A binder for this site on Psb28, a photosystem II reaction center protein from Cyanophora paradoxa, faced a mixed chemical problem. It had to cover hydrophobic side chains from a helix, a strand and a loop while accommodating the exposed backbone and charged groups among them. The structures and binding effects described here were a model's predictions, plausible guesses rather than measurements.

Target sequence: MAKIQFIQGVDEEAIPDVKLSRSQDGANGIAKFYFDKPTVFDVYQGEITGLYLIDEEGELSTRTVYAKFINGKPQSIEASYIMNNREEWERFIRFMERYAKQNDLSFTKAKN

Starting antibody Fv: VH: QITLKESGPTLVKPTQTLTLTCTFSGFSLSTLFVSVSWIRQPPGKALEWLASIYWNDEKDYNPSLKSRLTVTKDTSKNQVVLTMTNMDPVDTATYYCARLYKRSRLYWGQGTLVTVSS VL: DIQMTQSPSSLSTSVGDRVTITCRASQDISKYLAWYQQKPGKAPKLLIYDATKLKSGVASRFSGSGSGTDFTFTISSLQPEDVATYFCQQLLELPLTFGQGTKLEIK

Folding the sequences together gives this model.
Amino acid sequence: MAKIQFIQGVDEEAIPDVKLSRSQDGANGIAKFYFDKPTVFDVYQGEITGLYLIDEEGELSTRTVYAKFINGKPQSIEASYIMNNREEWERFIRFMERYAKQNDLSFTKAKN
Amino acid sequence: QITLKESGPTLVKPTQTLTLTCTFSGFSLSTLFVSVSWIRQPPGKALEWLASIYWNDEKDYNPSLKSRLTVTKDTSKNQVVLTMTNMDPVDTATYYCARLYKRSRLYWGQGTLVTVSS
Amino acid sequence: DIQMTQSPSSLSTSVGDRVTITCRASQDISKYLAWYQQKPGKAPKLLIYDATKLKSGVASRFSGSGSGTDFTFTISSLQPEDVATYFCQQLLELPLTFGQGTKLEIK
């Protein structure tokens, strides 16, 4: 049940590229999201104010979100999610692992 | 531009341990949904997957070879290391490292031929 | 383990001809199939991913179709530089497995 939204209640279907950076002591981290041609642009009429990462443990969010335009048309969204301690890092990682499994980004192992 | 390069010995004697290093650039194992895999190709035969190491440090091994394989990484050096014990002449092959992204986008190194003989 | 059976094992044809290579999986692998080109002494080059999607920078004469268990790779008009071995790979589950390859030659 892991989902990403820019507008509450509207699931984003584009799979982002995500780059992680973490301090050497593990106390701080940042995840930088890039969404190429996100589907929110197909239904959106107003300003995008956030990125919401939602799973069974609840919601993570950031307001550091902005759209990139080419020839007056929106093309992509970039966002930054900051983690201020190890607990926040581990919570973010659990979300991304759930998201990967749900969106077929992880392999299954052969059974039986 | 993504590049991967395999390095290590090209000749190994039977029973010895092979250690191969994959040095890569243009991506990082800190990027989500990325993994590096080791794959070999005996001369004139099909490719065989050996092992993978993932962005979250999980590892998977080919079950038929698992007891002989170890894969590790050094994210700061952009390196992945494969160790394969008890080499035999049937293990003669070209060994590749490859980056896999989002399950579907495999990018290969140039490969290194490892010959196992007396 | 998922077995990938590829046919034909070799093919000799003329420049300009349409080339068709098939790959059959021993179980349903949905869309999780890739096609590669490999020239002698070189690493495999990805051409098609997710069964049908052309990798950026790959010539449009290459295409893929199919889903489930039966997959087809096509070269619409064979060029001299297409002489190579072609093979498929399933990416549904571990262990990752590959077709045996099809050696393509020009008459």
């Amino acid at each position: 049940m892991a989902k990403i939204q820019f507008i509450q209640g509207v699931d984003e279907e584009a799979i982002p590229d995500v780059k992680l950076s973490r301090s050497q002591d593990g106390a701080n981290g940042i995840a930088k999201f890039y969404f190429d041609k996100p589907t929110v642009f197909d239904v959106y009429q107003g300003e995008i104010t956030g990125l919401y990462l939602i799973d069974e443990e609840g919601e993570l969010s950031t307001r550091t979100v902005y759209a990139k335009f080419i020839n007056g048309k929106p093309q992509s969204i970039e966002a930054s999610y900051i983690m201020n301690n190890r607990e926040e890092w581990e919570r973010f990682i659990r979300f991304m692992e759930r998201y990967a499994k749900q969106n077929d980004l992880s392999f299954t192992k052969a059974k039986n | 531009q993504i590049t991967l390069k395999e390095s290590g010995p090209t000749l190994v004697k039977p029973t010895q341990t092979l250690t191969l290093t994959c040095t890569f650039s243009g991506f990082s194992l800190s990027t989500l949904f990325v993994s590096v895999s080791w794959i070999r190709q005996p001369p004139g035969k099909a490719l065989e997957w050996l092992a993978s190491i993932y962005w979250n440090d999980e590892k998977d091994y080919n079950p038929s070879l698992k007891s002989r394989l170890t894969v590790t990484k050094d994210t700061s050096k952009n390196q992945v290391v494969l160790t394969m014990t008890n080499m035999d002449p049937v293990d003669t092959a070209t060994y590749y490292c490859a980056r896999l992204y989002k399950r579907s986008r495999l990018y290969w190194g140039q490969g290194t031929l490892v010959t196992v003989s007396s | 383990d998922i077995q990938m059976t590829q046919s034909p094992s070799s093919l000799s044809t003329s420049v300009g001809d349409r080339v068709t290579i098939t790959c059959r999986a021993s179980q349903d692998i949905s869309k999780y199939l890739a096609w590669y080109q490999q020239k002698p002494g070189k690493a495999p080059k990805l051409l098609i991913y997710d069964a049908t999607k052309l990798k950026s920078g790959v010539a449009s004469r290459f295409s893929g179709s199919g889903s489930g268990t039966d997959f087809t790779f096509t070269i619409s008009s064979l060029q001299p530089e297409d002489v190579a071995t072609y093979f498929c790979q399933q990416l549904l589950e571990l262990p990752l497995t590959f077709g045996q390859g099809t050696k393509l030659e020009i008459k």

Numbering runs sequentially along each chain. Binder residues are marked VH or VL, and unmarked residues belong to the target. Each candidate was made from the current lead, initially the starting Fv, and compared with it.

## VH L32I

With VH L32I, predicted binding held steady. Both isomers at this CDR-H1 position made a backbone hydrogen bond with Val18 and lay against Val18, Leu20 and Met96. Isoleucine also reached Phe92, without evident benefit, so leucine stayed.

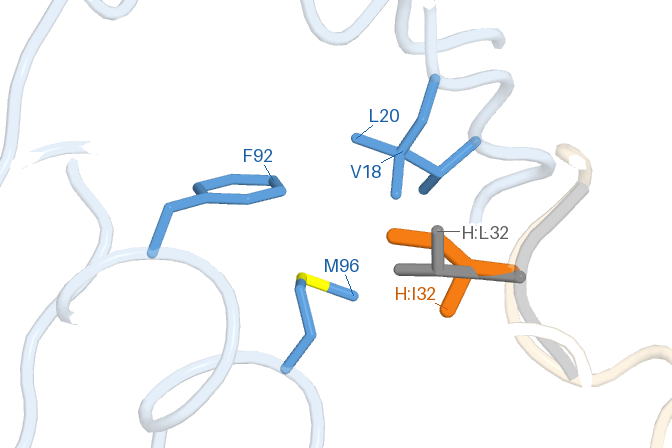
VH L32I, with the old side chain gray, the new one orange, and target Val18, Leu20, Phe92 and Met96 blue. Only one of the repeated predictions is pictured each time, with dashes for its possible hydrogen bonds; some don't hold up in repeat predictions, and the text doesn't count them.

## VH T31F + K102R

In a word, the prediction for VH T31F + K102R was better, and this candidate became the current lead. In CDR-H1, threonine had only grazed Val18 and Lys19, whereas phenylalanine covered both, along with Asp17 and Tyr34. In CDR-H3, arginine preserved lysine's salt bridge to Asp17 and hydrogen bonds to the Ile15 and Pro16 backbone. The ring's broader coverage offered a plausible explanation, but neither replacement was tested alone.

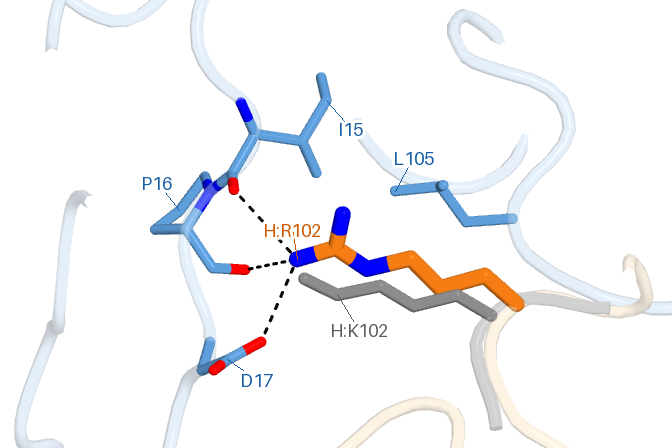
VH K102R beside target Ile15, Pro16, Asp17 and Leu105.

## VH S30D

The takeaway for VH S30D was that computed binding stayed about level. Like serine, aspartate rested against Lys19 and paired with the Leu20 backbone. Placing an acid near that lysine produced no salt bridge, and CDR-H3 lost hydrogen bonds to Ile15, Pro16 and Asp17. The replacement was dropped.

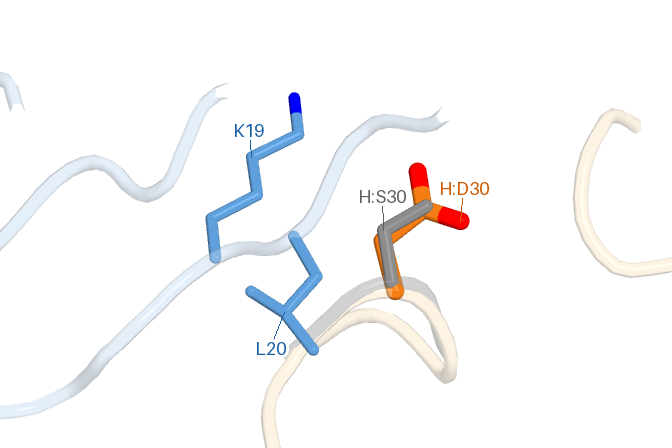
VH S30D beside target Lys19 and Leu20.

## VL L94F

Once VL L94F was introduced, the binder was predicted to be neither tighter nor weaker. Either hydrophobic side chain in this CDR-L3 position met Phe107. Phenylalanine added a backbone hydrogen bond with Ala110, but CDR-H3 hydrogen bonds disappeared, perhaps offsetting it. Leucine was retained.

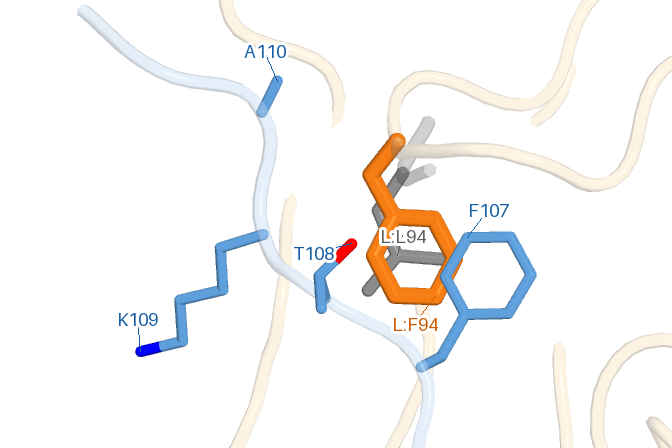
VL L94F beside target Phe107, Thr108, Lys109 and Ala110.

## VH S30Q

Given VH S30Q, the antibody was expected to bind better. Glutamine kept serine's contact with Lys19 and backbone pairing with Leu20, and added another hydrogen bond to the Leu20 backbone. Its longer, neutral amide probably suited the strand's exposed polar groups. This candidate became the current lead.

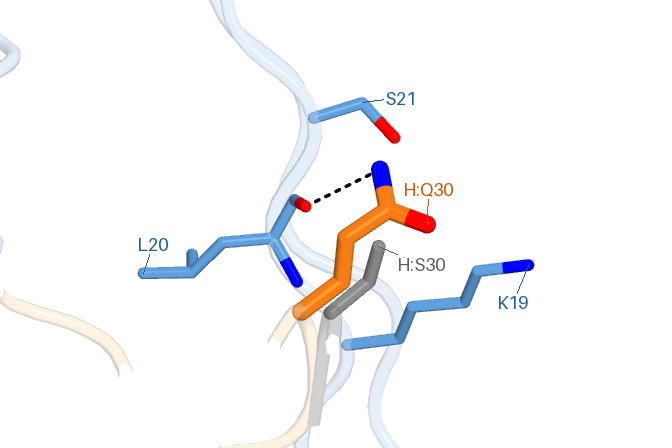
VH S30Q beside target Lys19, Leu20 and Ser21.

## VH Y54L

When VH Y54L was modeled, the complex was probably destabilized. Tyrosine in this CDR-H2 position had only brushed Phe107, and leucine made fuller contact. However, neighboring VH Trp55 left Leu20 and Ile93 for Glu97 and Ser106. Losing that hydrophobic seat may have cost more than leucine gained, and tyrosine stayed.

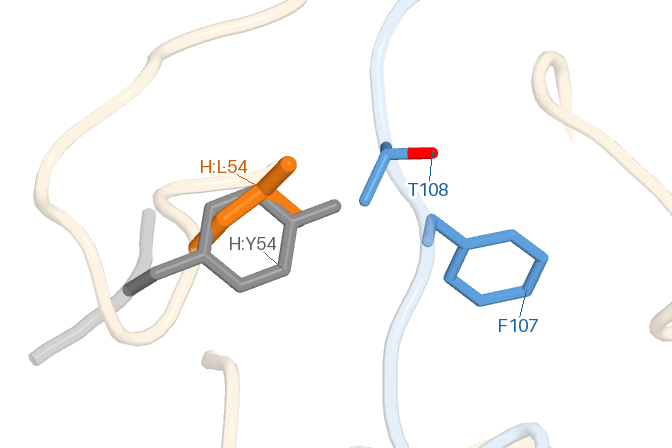
VH Y54L beside target Phe107 and Thr108.

## VH Q30S + F33L

With VH Q30S + F33L, predicted binding deteriorated, and the pair was discarded. Serine gave up glutamine's extra hydrogen bond to Leu20. VH Phe33 in CDR-H1 had spanned Met96, Ala100 and Leu105, while the smaller leucine no longer reached Met96. Because serine had already fared worse than glutamine, leucine's own cost remained uncertain.

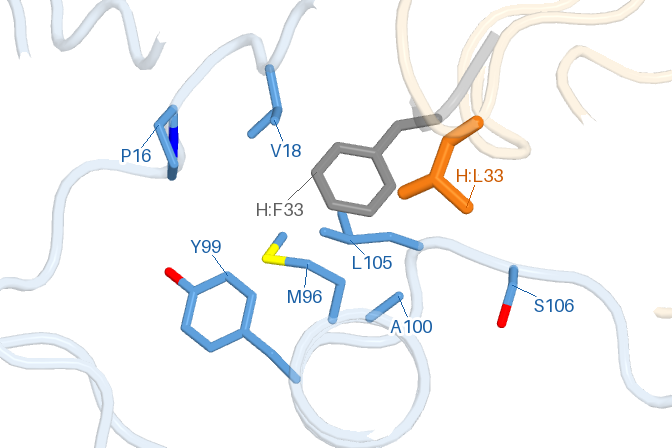
VH F33L among target residues including Met96, Ala100 and Leu105.

## VH R103M + VL L94M

The computed verdict on VH R103M + VL L94M was, in brief, far worse. VH Arg103 in CDR-H3 had lain along Asp104, Leu105, Ser106 and Phe107, forming a salt bridge with Asp104. Neutral methionine paired with the Asp104 backbone but lost the bridge and the contacts with Leu105 and Phe107. VL Met94 still met Phe107, as leucine had. This suggested a problem on the VH side without isolating it, and neither replacement was kept.

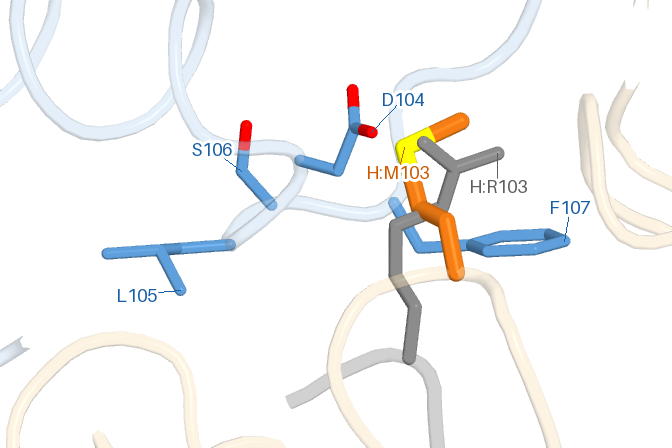
VH R103M beside target Asp104, Leu105, Ser106 and Phe107.

## VH R103S

For VH R103S, the takeaway was weaker predicted binding. Serine hydrogen-bonded to the Asp104 backbone and still touched Leu105 and Ser106, but lacked arginine's salt bridge and its reach to Phe107. This single replacement suggested that charge, length or both mattered here. The current lead stood.

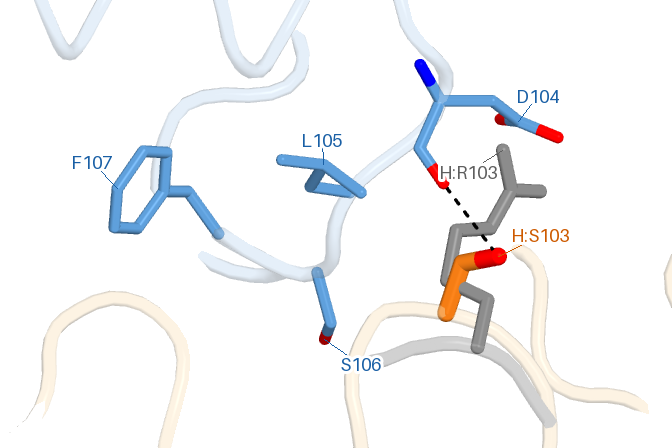
VH R103S beside the target loop from Asp104 to Phe107.

## VH Y54M

Once VH Y54M was introduced, the modeled binder became weaker. Tyrosine's marginal contact with Phe107 gave way to no consistent contact at all. Meanwhile, VH Trp55 again lost Ile93, and VH Phe33 lost Leu105. Both replacements at this position thus hinted that tyrosine, which was retained, helped position its neighbors.

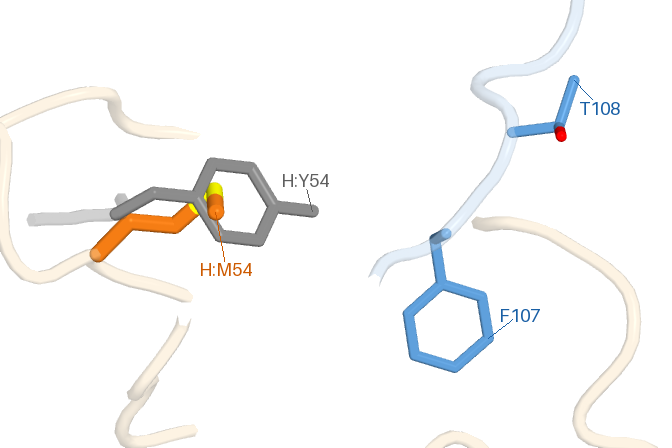
VH Y54M with target Phe107 and Thr108.

## VH F33D + VL L94F

Given VH F33D + VL L94F, the antibody was expected to bind far worse. Aspartate abandoned the ring's contacts with Met96, Ala100 and Leu105 and brought a negative charge near Asp17. VL Phe94 kept the Phe107 contact and had been neutral in an earlier background, so lost hydrophobic packing and repulsion at VH position 33 were the likelier causes. The pair was dropped.

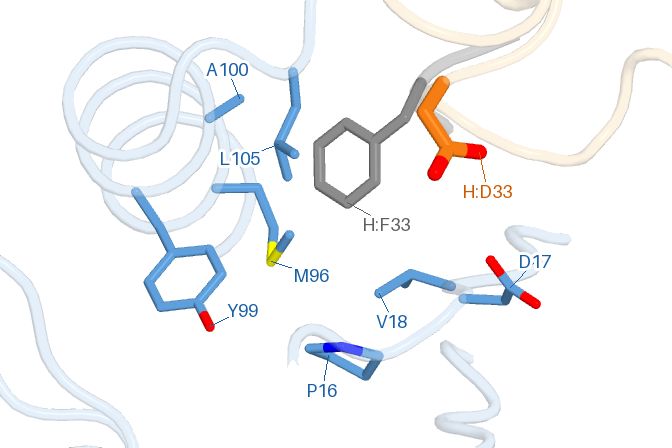
VH F33D among target residues including Asp17, Met96, Ala100 and Leu105.

## VH R103K

When VH R103K was modeled, the complex was stabilized, and this candidate became the current lead. Lysine kept arginine's salt bridge with Asp104 and its packing from Asp104 through Phe107. That fitted a preference for a long, positive side chain, although the unchanged contacts did not explain lysine's advantage.

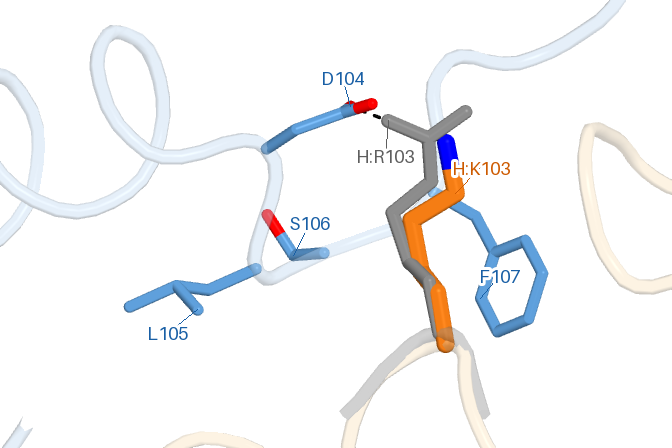
VH R103K beside target Asp104, Leu105, Ser106 and Phe107.

## VH K103G

With VH K103G, predicted binding deteriorated against the current lead. Removing the side chain erased the salt bridge and loop packing, leaving a backbone hydrogen bond to Ser106. The antibody also shifted on the target, with Phe107 exchanging VH Leu100 and VL Leu94 for VH Leu32 and VH Phe33. Lysine, which may have anchored the original arrangement, stayed.

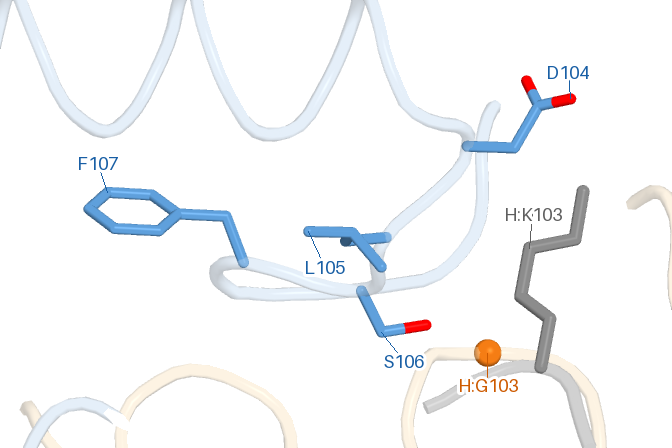
VH K103G beside the target loop from Asp104 to Phe107.

## VH Q30I

In a word, the prediction for VH Q30I was neutral. Isoleucine kept the Lys19 contact but lost glutamine's hydrogen bonds with Leu20 and Ser21. New hydrogen bonds from CDR-H3 to Asn103 and Asp104 may have compensated. Glutamine was retained, though its polar contacts appeared dispensable.

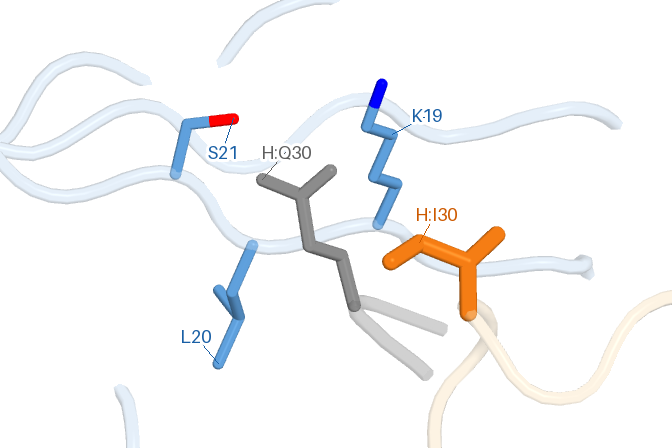
VH Q30I beside target Lys19, Leu20 and Ser21.

## VH F31M + VL Y32K

The takeaway for VH F31M + VL Y32K was a decline in computed binding. Methionine still covered Asp17, Val18 and Lys19 but missed Tyr34, which phenylalanine had reached. In CDR-L1, lysine exchanged tyrosine's packing and hydrogen bond with Asp104 for a salt bridge. Either lost ring could have been responsible, and both replacements were set aside.

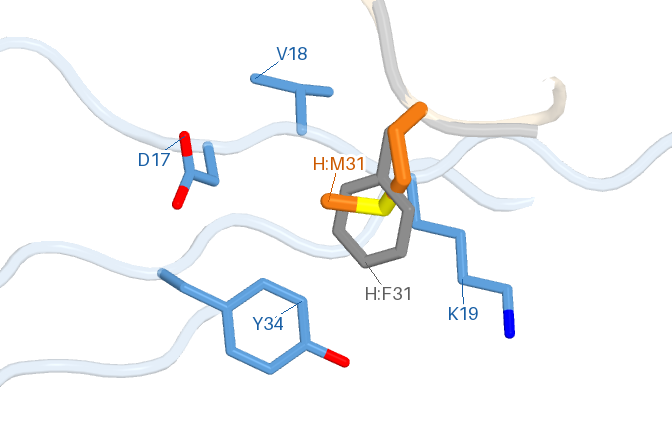
VH F31M beside target Asp17, Val18, Lys19 and Tyr34.

## VH Q30S + F31T

Once VH Q30S + F31T was introduced, the binder was predicted to be far weaker. Both positions had reverted to their starting residues. Serine still bonded to Leu20 but lost Ser21, while threonine merely skimmed Val18 and Lys19, giving up Asp17 and Tyr34. VH Trp55 also left Leu20 and Ile93. The result supported keeping glutamine and phenylalanine, without apportioning the credit.

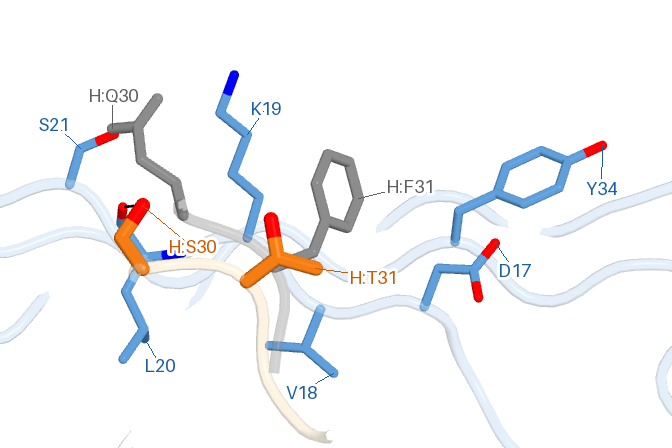
VH Q30S + F31T beside target Asp17 through Ser21 and Tyr34.

## The final design and the site's preferences

The best design carried VH S30Q + T31F + K102R + R103K, with VL unchanged. Its interface was modeled confidently, and its predicted binding was far better than that of the starting Fv.

Final sequence: VH: QITLKESGPTLVKPTQTLTLTCTFSGFSLQFLFVSVSWIRQPPGKALEWLASIYWNDEKDYNPSLKSRLTVTKDTSKNQVVLTMTNMDPVDTATYYCARLYRKSRLYWGQGTLVTVSS VL: DIQMTQSPSSLSTSVGDRVTITCRASQDISKYLAWYQQKPGKAPKLLIYDATKLKSGVASRFSGSGSGTDFTFTISSLQPEDVATYFCQQLLELPLTFGQGTKLEIK

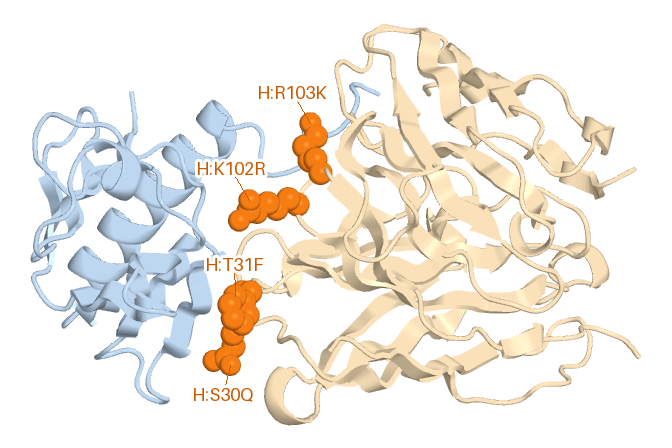
The final complex, with the target pale blue, the binder pale orange, and side chains that differ from the start as orange spheres.

Along the target strand, the predictions favored backbone pairing by CDR-H1 and an aromatic ring at VH 31 that reached Tyr34. Glutamine or isoleucine served at VH 30, and leucine or isoleucine at VH 32. Large hydrophobic rings covered the helix and its surroundings, with VH Phe33 on Met96, Ala100 and Leu105, and VH Trp55 on Leu20 and Ile93, apparently supported by VH Tyr54.

The favored CDR-H3 offered long, positive side chains to the target's acids, VH Arg102 to Asp17 and VH Lys103 to Asp104. VH Tyr101 and VL Tyr32, respectively, hydrogen-bonded to those acids, while VH Leu100, VL Leu94 and VL Leu96 gathered around Phe107. The predictions argued against short or uncharged residues at VH 103 and against replacing VH Tyr54. On the less direct evidence of paired replacements, they also disfavored an acid at VH 33 and loss of the ring at VH 31.